The target is a putative pterin-4-alpha-carbinolamine dehydratase from Actinomycetota.

Target sequence: MSTPEGWREEDDALVREFELASFPAAIAFVSCVAELAERENHHPDIDIRYRRVTVRWTTHSEGGVTERDREMASRTSACEPT

Starting minibinder sequence: GPFYEFYEDDDGSATLTVSDNWIMEGRKEDDNTILATFYNKDRPDSYWYVKITLDEDGEPRLRITPHNKQ

All structures and binding outcomes here are computer predictions, not measurements.

What happens when the starting binder, our first reference, receives Tyr4→His, Phe38→Leu and Glu59→Phe? Tyr4 touches the target's Pro24, Phe38 its helical Val30 and Ala34, and Glu59 its Tyr50. The mutant is predicted to bind worse. Phe59 still meets Tyr50, but His4 and Leu38 make no lasting contact. Lost nonpolar packing is a likely cause, though the mutations cannot be separated.

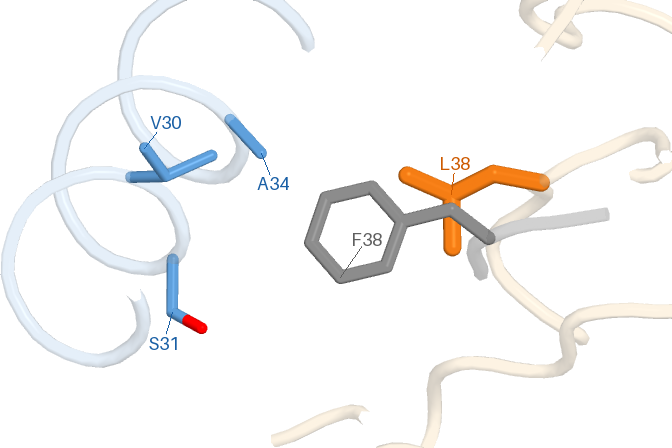
Phe38→Leu beside the target's Val30, Ser31 and Ala34, with the old side chain gray, the new one orange and target residues blue. These views use one predicted model apiece and draw its polar contacts as dashes; only those that persist from model to model count as bonds in the text.

How does the reference respond to Phe3→Leu with Leu62→Ala? Phe3 has no steady partner, while Leu62, on a binder strand, packs against the target's Phe23 and Ile48 and shares a backbone hydrogen bond with Ile48. Predicted binding is far worse. No reliable bound arrangement emerges, so the contacts are unknown, but alanine may be too small to cover that hydrophobic patch.

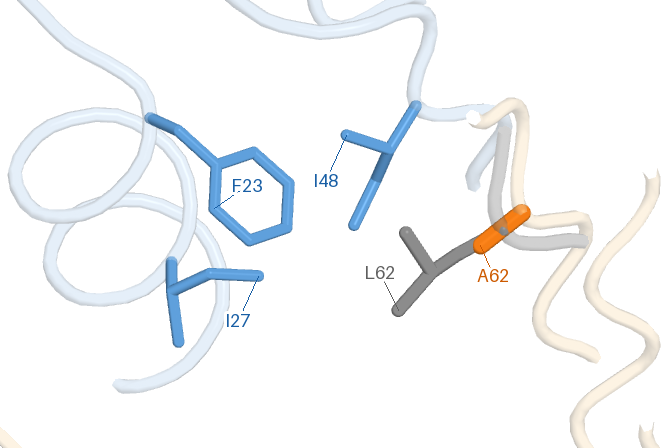
Leu62→Ala with the target's Phe23, Ile27 and Ile48.

What does Trp22→Ile do alone? This binder strand residue lies against Ser31, Ala34 and Glu35 of the target helix and hydrogen-bonds to Glu35. The mutant is predicted to bind much worse. Ile22 touches the target's Ile27 and Ser31, leaving Ala34 and Glu35 behind. Isoleucine is hydrophobic too, but lacks the broad ring and NH donor that seem to suit this surface.

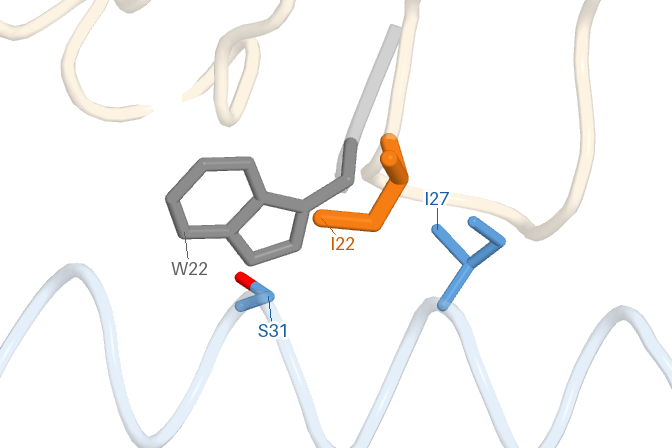
Trp22→Ile, with the old binder laid onto the new pose, near the target's Ile27 and Ser31.

What follows from Pro60→Ile together with Leu62→Phe? Both binder residues touch the target's Phe23, and their backbones pair with its Tyr50 and Ile48, respectively. Predicted binding is about the same, so the reference stays. Ile60 only grazes the target and loses its backbone bond, while Phe62 keeps leucine's contacts. Position 62 apparently accepts another large nonpolar group, although opposing effects could be cancelling.

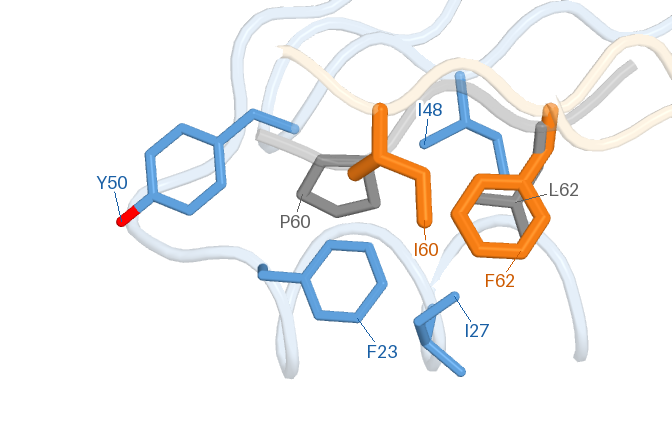
Leu62→Phe and Pro60→Ile among the target's Phe23, Ile27, Ile48 and Tyr50.

How do Phe3→Ile, Pro60→His and Gln70→Leu fare together? Phe3 has no regular contact, Pro60 meets the target's Phe23 and Tyr50, and the terminal Gln70 brushes its His43, Pro44 and His60. This mutant is predicted to bind far worse. Leu70 settles on the target's Asn41, while Ile3 and His60 of the binder hardly make contact. Ile60 gave up the same proline contacts without a net penalty, so that loss alone does not explain the drop.

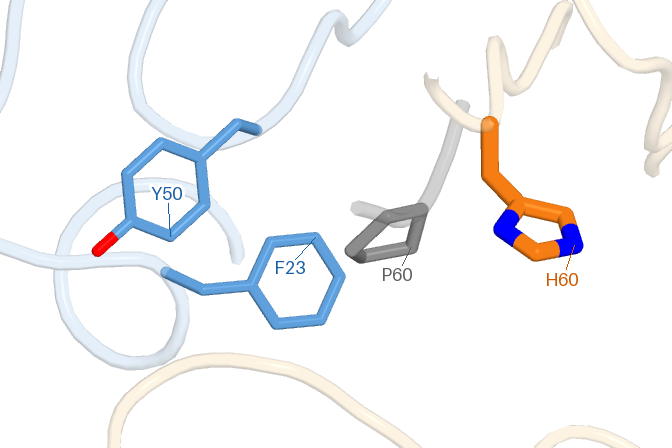
Pro60→His beside the target's Phe23 and Tyr50.

What is the effect of Trp48→Gln? On a binder strand, Trp48 covers the target's Ala34, Ala37, His43 and Pro44 and hydrogen-bonds to Glu38. Predicted binding barely changes, and the mutation is not kept. Gln48 packs on and hydrogen-bonds to the target's His43, while the binder's Lys69 and Gln70 engage the target's His60. These new contacts may offset the missing ring.

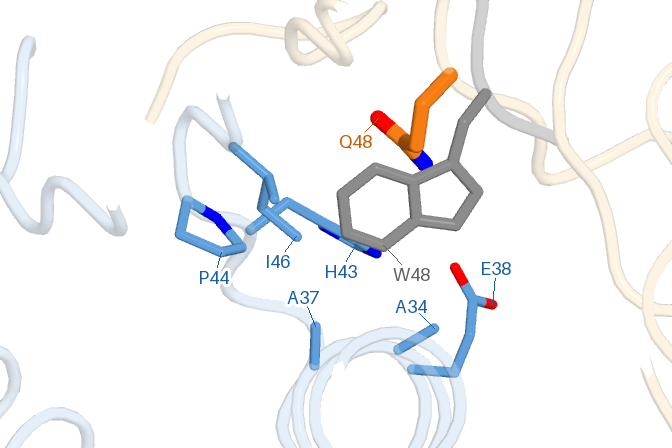
Trp48→Gln with the target's Ala34, Ala37, Glu38, His43, Pro44 and Ile46.

Where do Phe3→Tyr, Met24→Ile and Arg61→Tyr lead? Only Arg61 has steady partners: it forms a salt bridge with the target's Asp47 but also lies against the like-charged Arg49. The mutant is predicted to bind about as well as the reference, which stands. Tyr61 packs on both residues, Tyr3 skims the target's Pro24, and Ile24 stays clear. Removing an attraction and a repulsion together may roughly balance out.

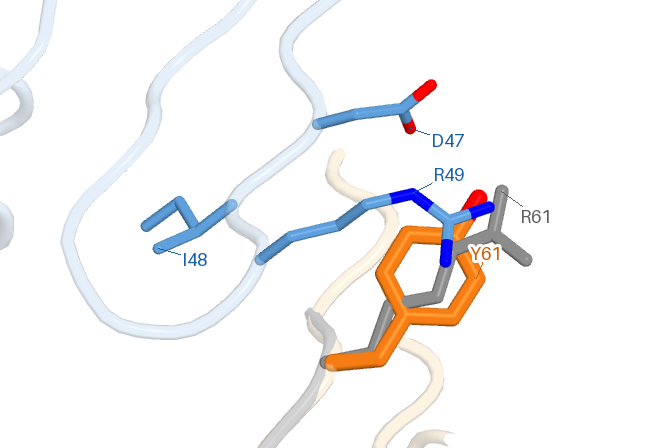
Arg61→Tyr over the target's Asp47, Ile48 and Arg49.

What about swapping isomers with Ile64→Leu? The binder's Ile64 packs on Ile46 and Ile48 of the target strand, with a backbone hydrogen bond to Ile46. Binding is predicted to be better, and this mutant becomes the reference. Leu64 keeps those contacts. Nearby, the binder's Ser46 gains a hydrogen bond to the target's His43, and its Trp48 and Pro66 gain contacts with Pro44, although some helix contacts fade. Branching farther from the backbone may let the binder settle more closely against this target loop.

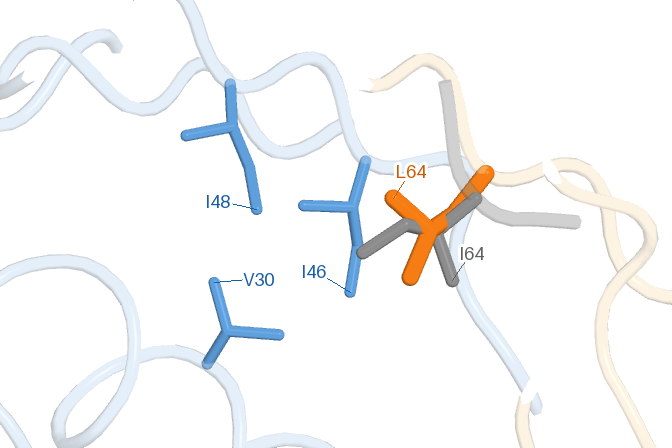
Ile64→Leu with the target's Val30, Ile46 and Ile48.

What do Asn40→His and Gln70→Asn bring to this reference? Asn40 now barely reaches the target's Glu35, and Gln70 has a backbone hydrogen bond with its His60. The mutant is predicted to bind better and takes over as the reference. His40 remains marginal. Asn70 packs on the target's His42 and His43, hydrogen-bonds to His42 and the backbones of His43 and Thr58, and pairs its own backbone with His60 and Ser61. The shorter amide probably fits this polar site well, though it was not tried alone.

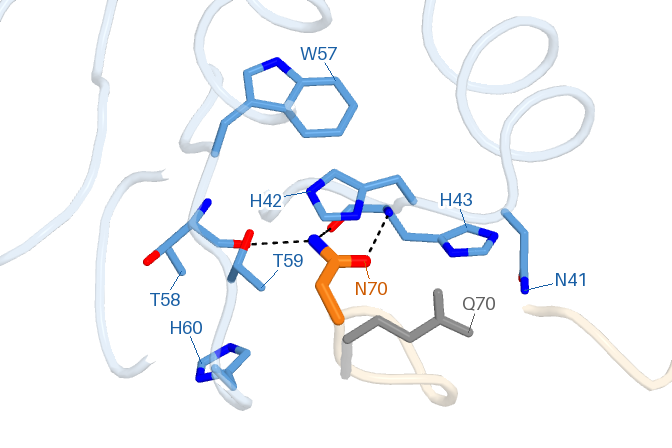
Gln70→Asn among the target's Asn41, His42, His43, Trp57, Thr58, Thr59 and His60.

What is the result of Leu62→Tyr with Pro66→Leu? Leu62 rests on the target's Phe23 and Ile48, and Pro66, further along the binder strand, on its His43, Pro44 and Asp45. The prediction is for far worse binding. Tyr62 preserves leucine's contacts, but Leu66 retains only His43, and the binder's Trp22 loses its hydrogen bond to the target's Glu35. Since phenylalanine was tolerated at 62, tyrosine's hydroxyl or the loss of proline's compact ring may be responsible.

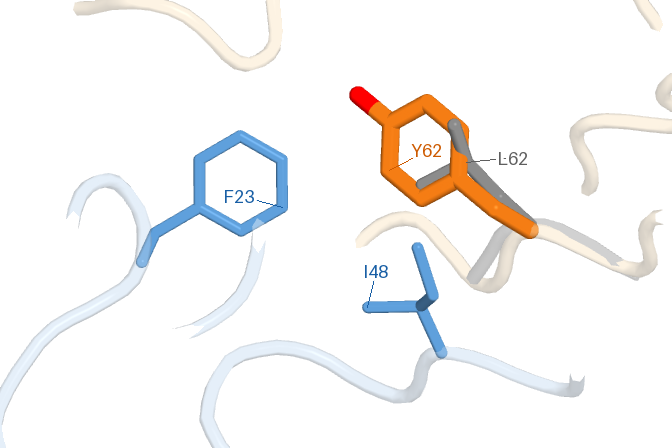
Leu62→Tyr against the target's Phe23 and Ile48.

How does the combination of Tyr4→Glu, Glu8→Val and Arg61→Asn compare? Tyr4 now touches the target's Phe23, Glu8 has no steady partner, and Arg61 still sits by its Asp47 and Arg49. Predicted binding is better, so all three mutations enter the reference. Glu4 and Val8 make no lasting contact, while Asn61 packs on Arg49 without the salt bridge. Relief of charge repulsion could help, but Tyr61 also removed the charge with no net gain, so the contacts leave the cause open.

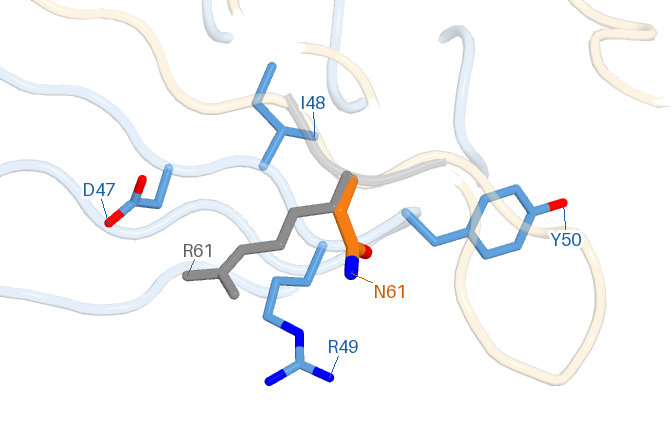
Arg61→Asn with the target's Asp47, Ile48, Arg49 and Tyr50.

What does Phe38→Leu do by itself? In the reference, this strand residue still packs on the target's Val30 and Ala34. The mutant is predicted to bind much worse. Leu38 holds neither contact, and the binder's Val18 and Leu64 slip off the target's Ile27 and Ile48, respectively. These small helix side chains probably need the reach of a large ring to meet them.

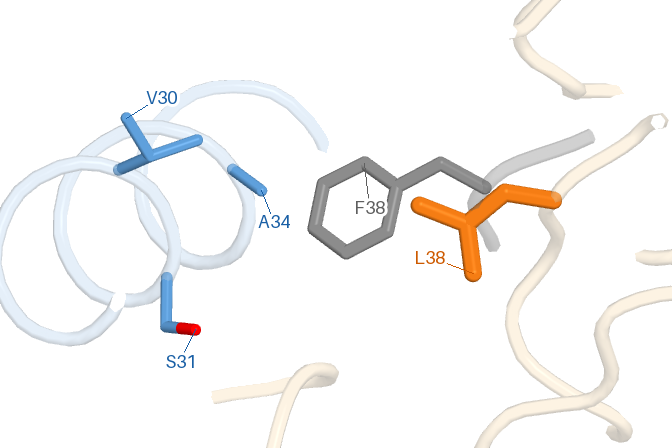
Phe38→Leu near the target's Val30, Ser31 and Ala34.

What comes of Thr65→Lys with Pro66→Asn? Thr65 just brushes the target's Asp45, while Pro66 packs on its His43, Pro44 and Asp45. Binding is predicted to be worse. Lys65 gains a salt bridge to Asp45, but Asn66 keeps only His43, and the binder's Ser46, Trp48 and Asn70 each lose a contact. As with Leu66, replacing proline may loosen the fit around the target loop, outweighing the new charge pair.

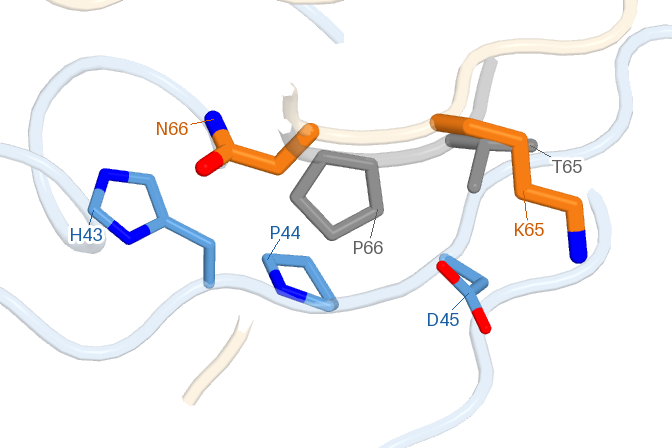
Pro66→Asn and Thr65→Lys beside the target's His43, Pro44 and Asp45.

How do Glu5→Gly, Trp22→Met and Lys69→Arg play out? Glu5 touches the target's Phe23 and Lys69 its His60, while Trp22 spans Ala34, Glu35 and Glu38 and hydrogen-bonds to Glu35. The mutant is predicted to bind worse than the reference. Gly5 loses contact, Arg69 keeps it, and Met22 reaches Ala34 and Glu35 without a hydrogen bond. Methionine seems only a partial substitute for tryptophan, though the other mutations may contribute.

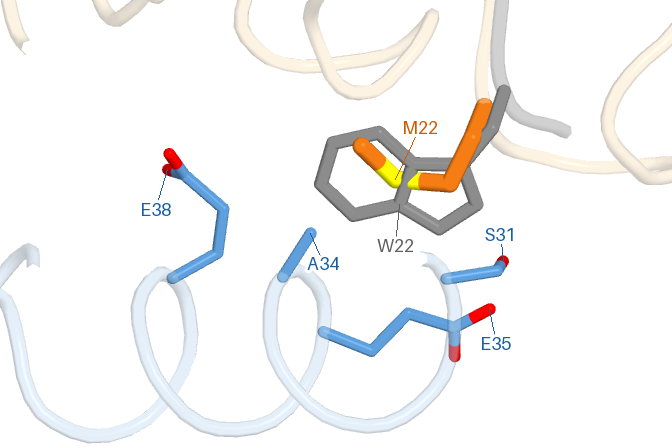
Trp22→Met with the target's Ser31, Ala34, Glu35 and Glu38.

What happens with Leu16→Ala, Phe38→Arg and Arg63→Lys? From a binder strand, Leu16 packs on the target's Phe23 and Ile27; Phe38 covers its Val30 and Ala34, and Arg63 grazes Ile46 and Asp47. Predicted binding becomes far worse. Ala16 loses both partners, Arg38 hydrogen-bonds to the target's Ser31 instead, and Lys63 stays peripheral. A polar bond is probably poor compensation for so much hydrophobic packing.

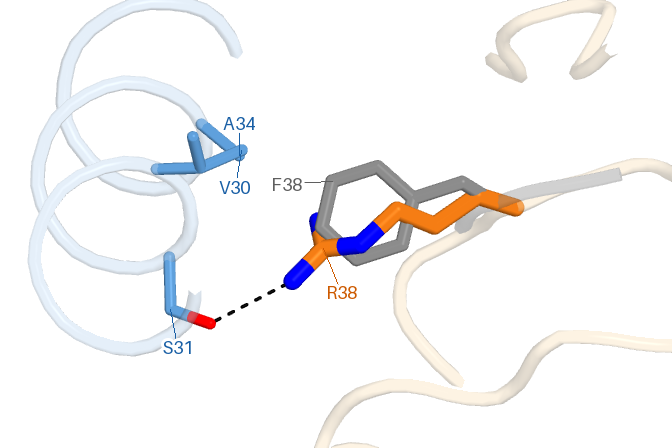
Phe38→Arg near the target's Val30, Ser31 and Ala34.

What do Trp48→Leu, Leu62→Ile and Lys69→Tyr yield? Trp48 covers the target's Ala34, Ala37, His43 and Pro44 and hydrogen-bonds to the Pro44 backbone. Leu62 meets its Phe23 and Ile48, and Lys69 its His60. This mutant is predicted to bind much worse. Its placement on the target is too uncertain to reveal contacts or a culprit. Leu48 cannot donate a side-chain hydrogen bond as tryptophan and glutamine can, and isoleucine's branching may fit poorly at 62.

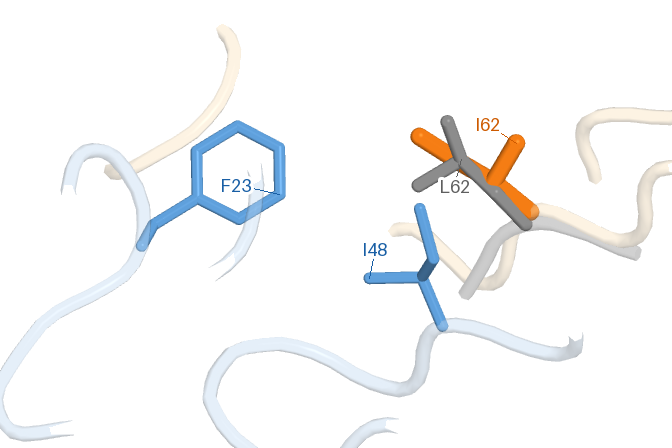
Leu62→Ile with the target's Phe23 and Ile48.

How does the reference take Leu16→Asp, Trp22→Lys and Lys69→Asn? Leu16 lies on the target's Phe23 and Ile27, Trp22 on its Ala34, Glu35 and Glu38, and Lys69 on its His60. Far worse binding is predicted. Lys22 forms a salt bridge with Glu35 and Asn69 hydrogen-bonds to His60, but Asp16 loses contact, and the binder's Val18 and Phe38 leave the helix. Charged groups appear unable to replace the nonpolar cover on this face.

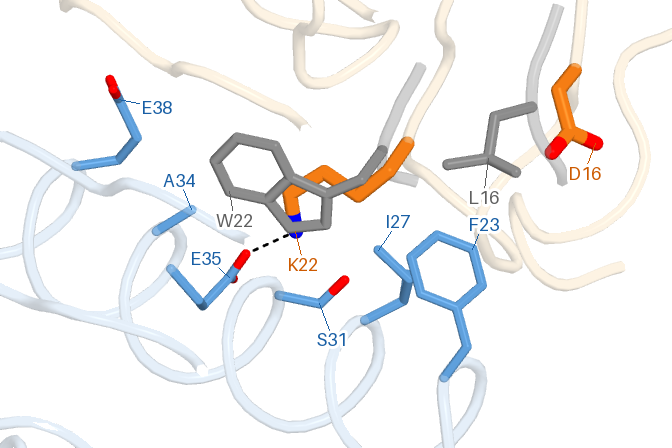
Trp22→Lys and Leu16→Asp with the target's Phe23, Ile27, Ser31, Ala34, Glu35 and Glu38.

The best design carries Tyr4→Glu, Glu8→Val, Asn40→His, Arg61→Asn, Ile64→Leu and Gln70→Asn. It is predicted to bind far better than the start, with a confidently modelled interface.

Its sequence is: GPFEEFYVDDDGSATLTVSDNWIMEGRKEDDNTILATFYHKDRPDSYWYVKITLDEDGEPNLRLTPHNKN

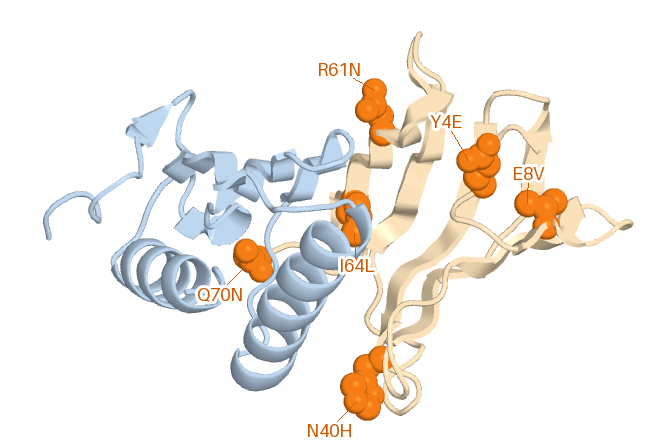
The whole final complex, with the target pale blue, the binder pale orange and side chains that differ from the start as orange spheres.

The predictions favor a binder that covers the target's helix with large nonpolar groups while pairing with its strand. On the helix, single mutations support the binder's Phe38 over Val30 and Ala34, and its Trp22 across Ala34, Glu35 and Glu38. Leu16 against the target's Phe23 and Ile27 also looks important, though it was never changed alone.

Along the strand, the favored binder makes backbone hydrogen bonds from positions 60, 62 and 64 to the target's Tyr50, Ile48 and Ile46. Position 62 takes leucine or possibly phenylalanine, 64 prefers leucine to isoleucine, and 61 can be neutral beside the target's Arg49. Around the target's His42, His43 and Pro44, the predictions favor proline at binder position 66, a short amide at 70, and a hydrogen-bond donor at 48, where glutamine matched tryptophan in the starting design.

They disfavor shrinking or charging the binder's hydrophobic residues at 16, 22 and 38, and trading close packing for a new salt bridge.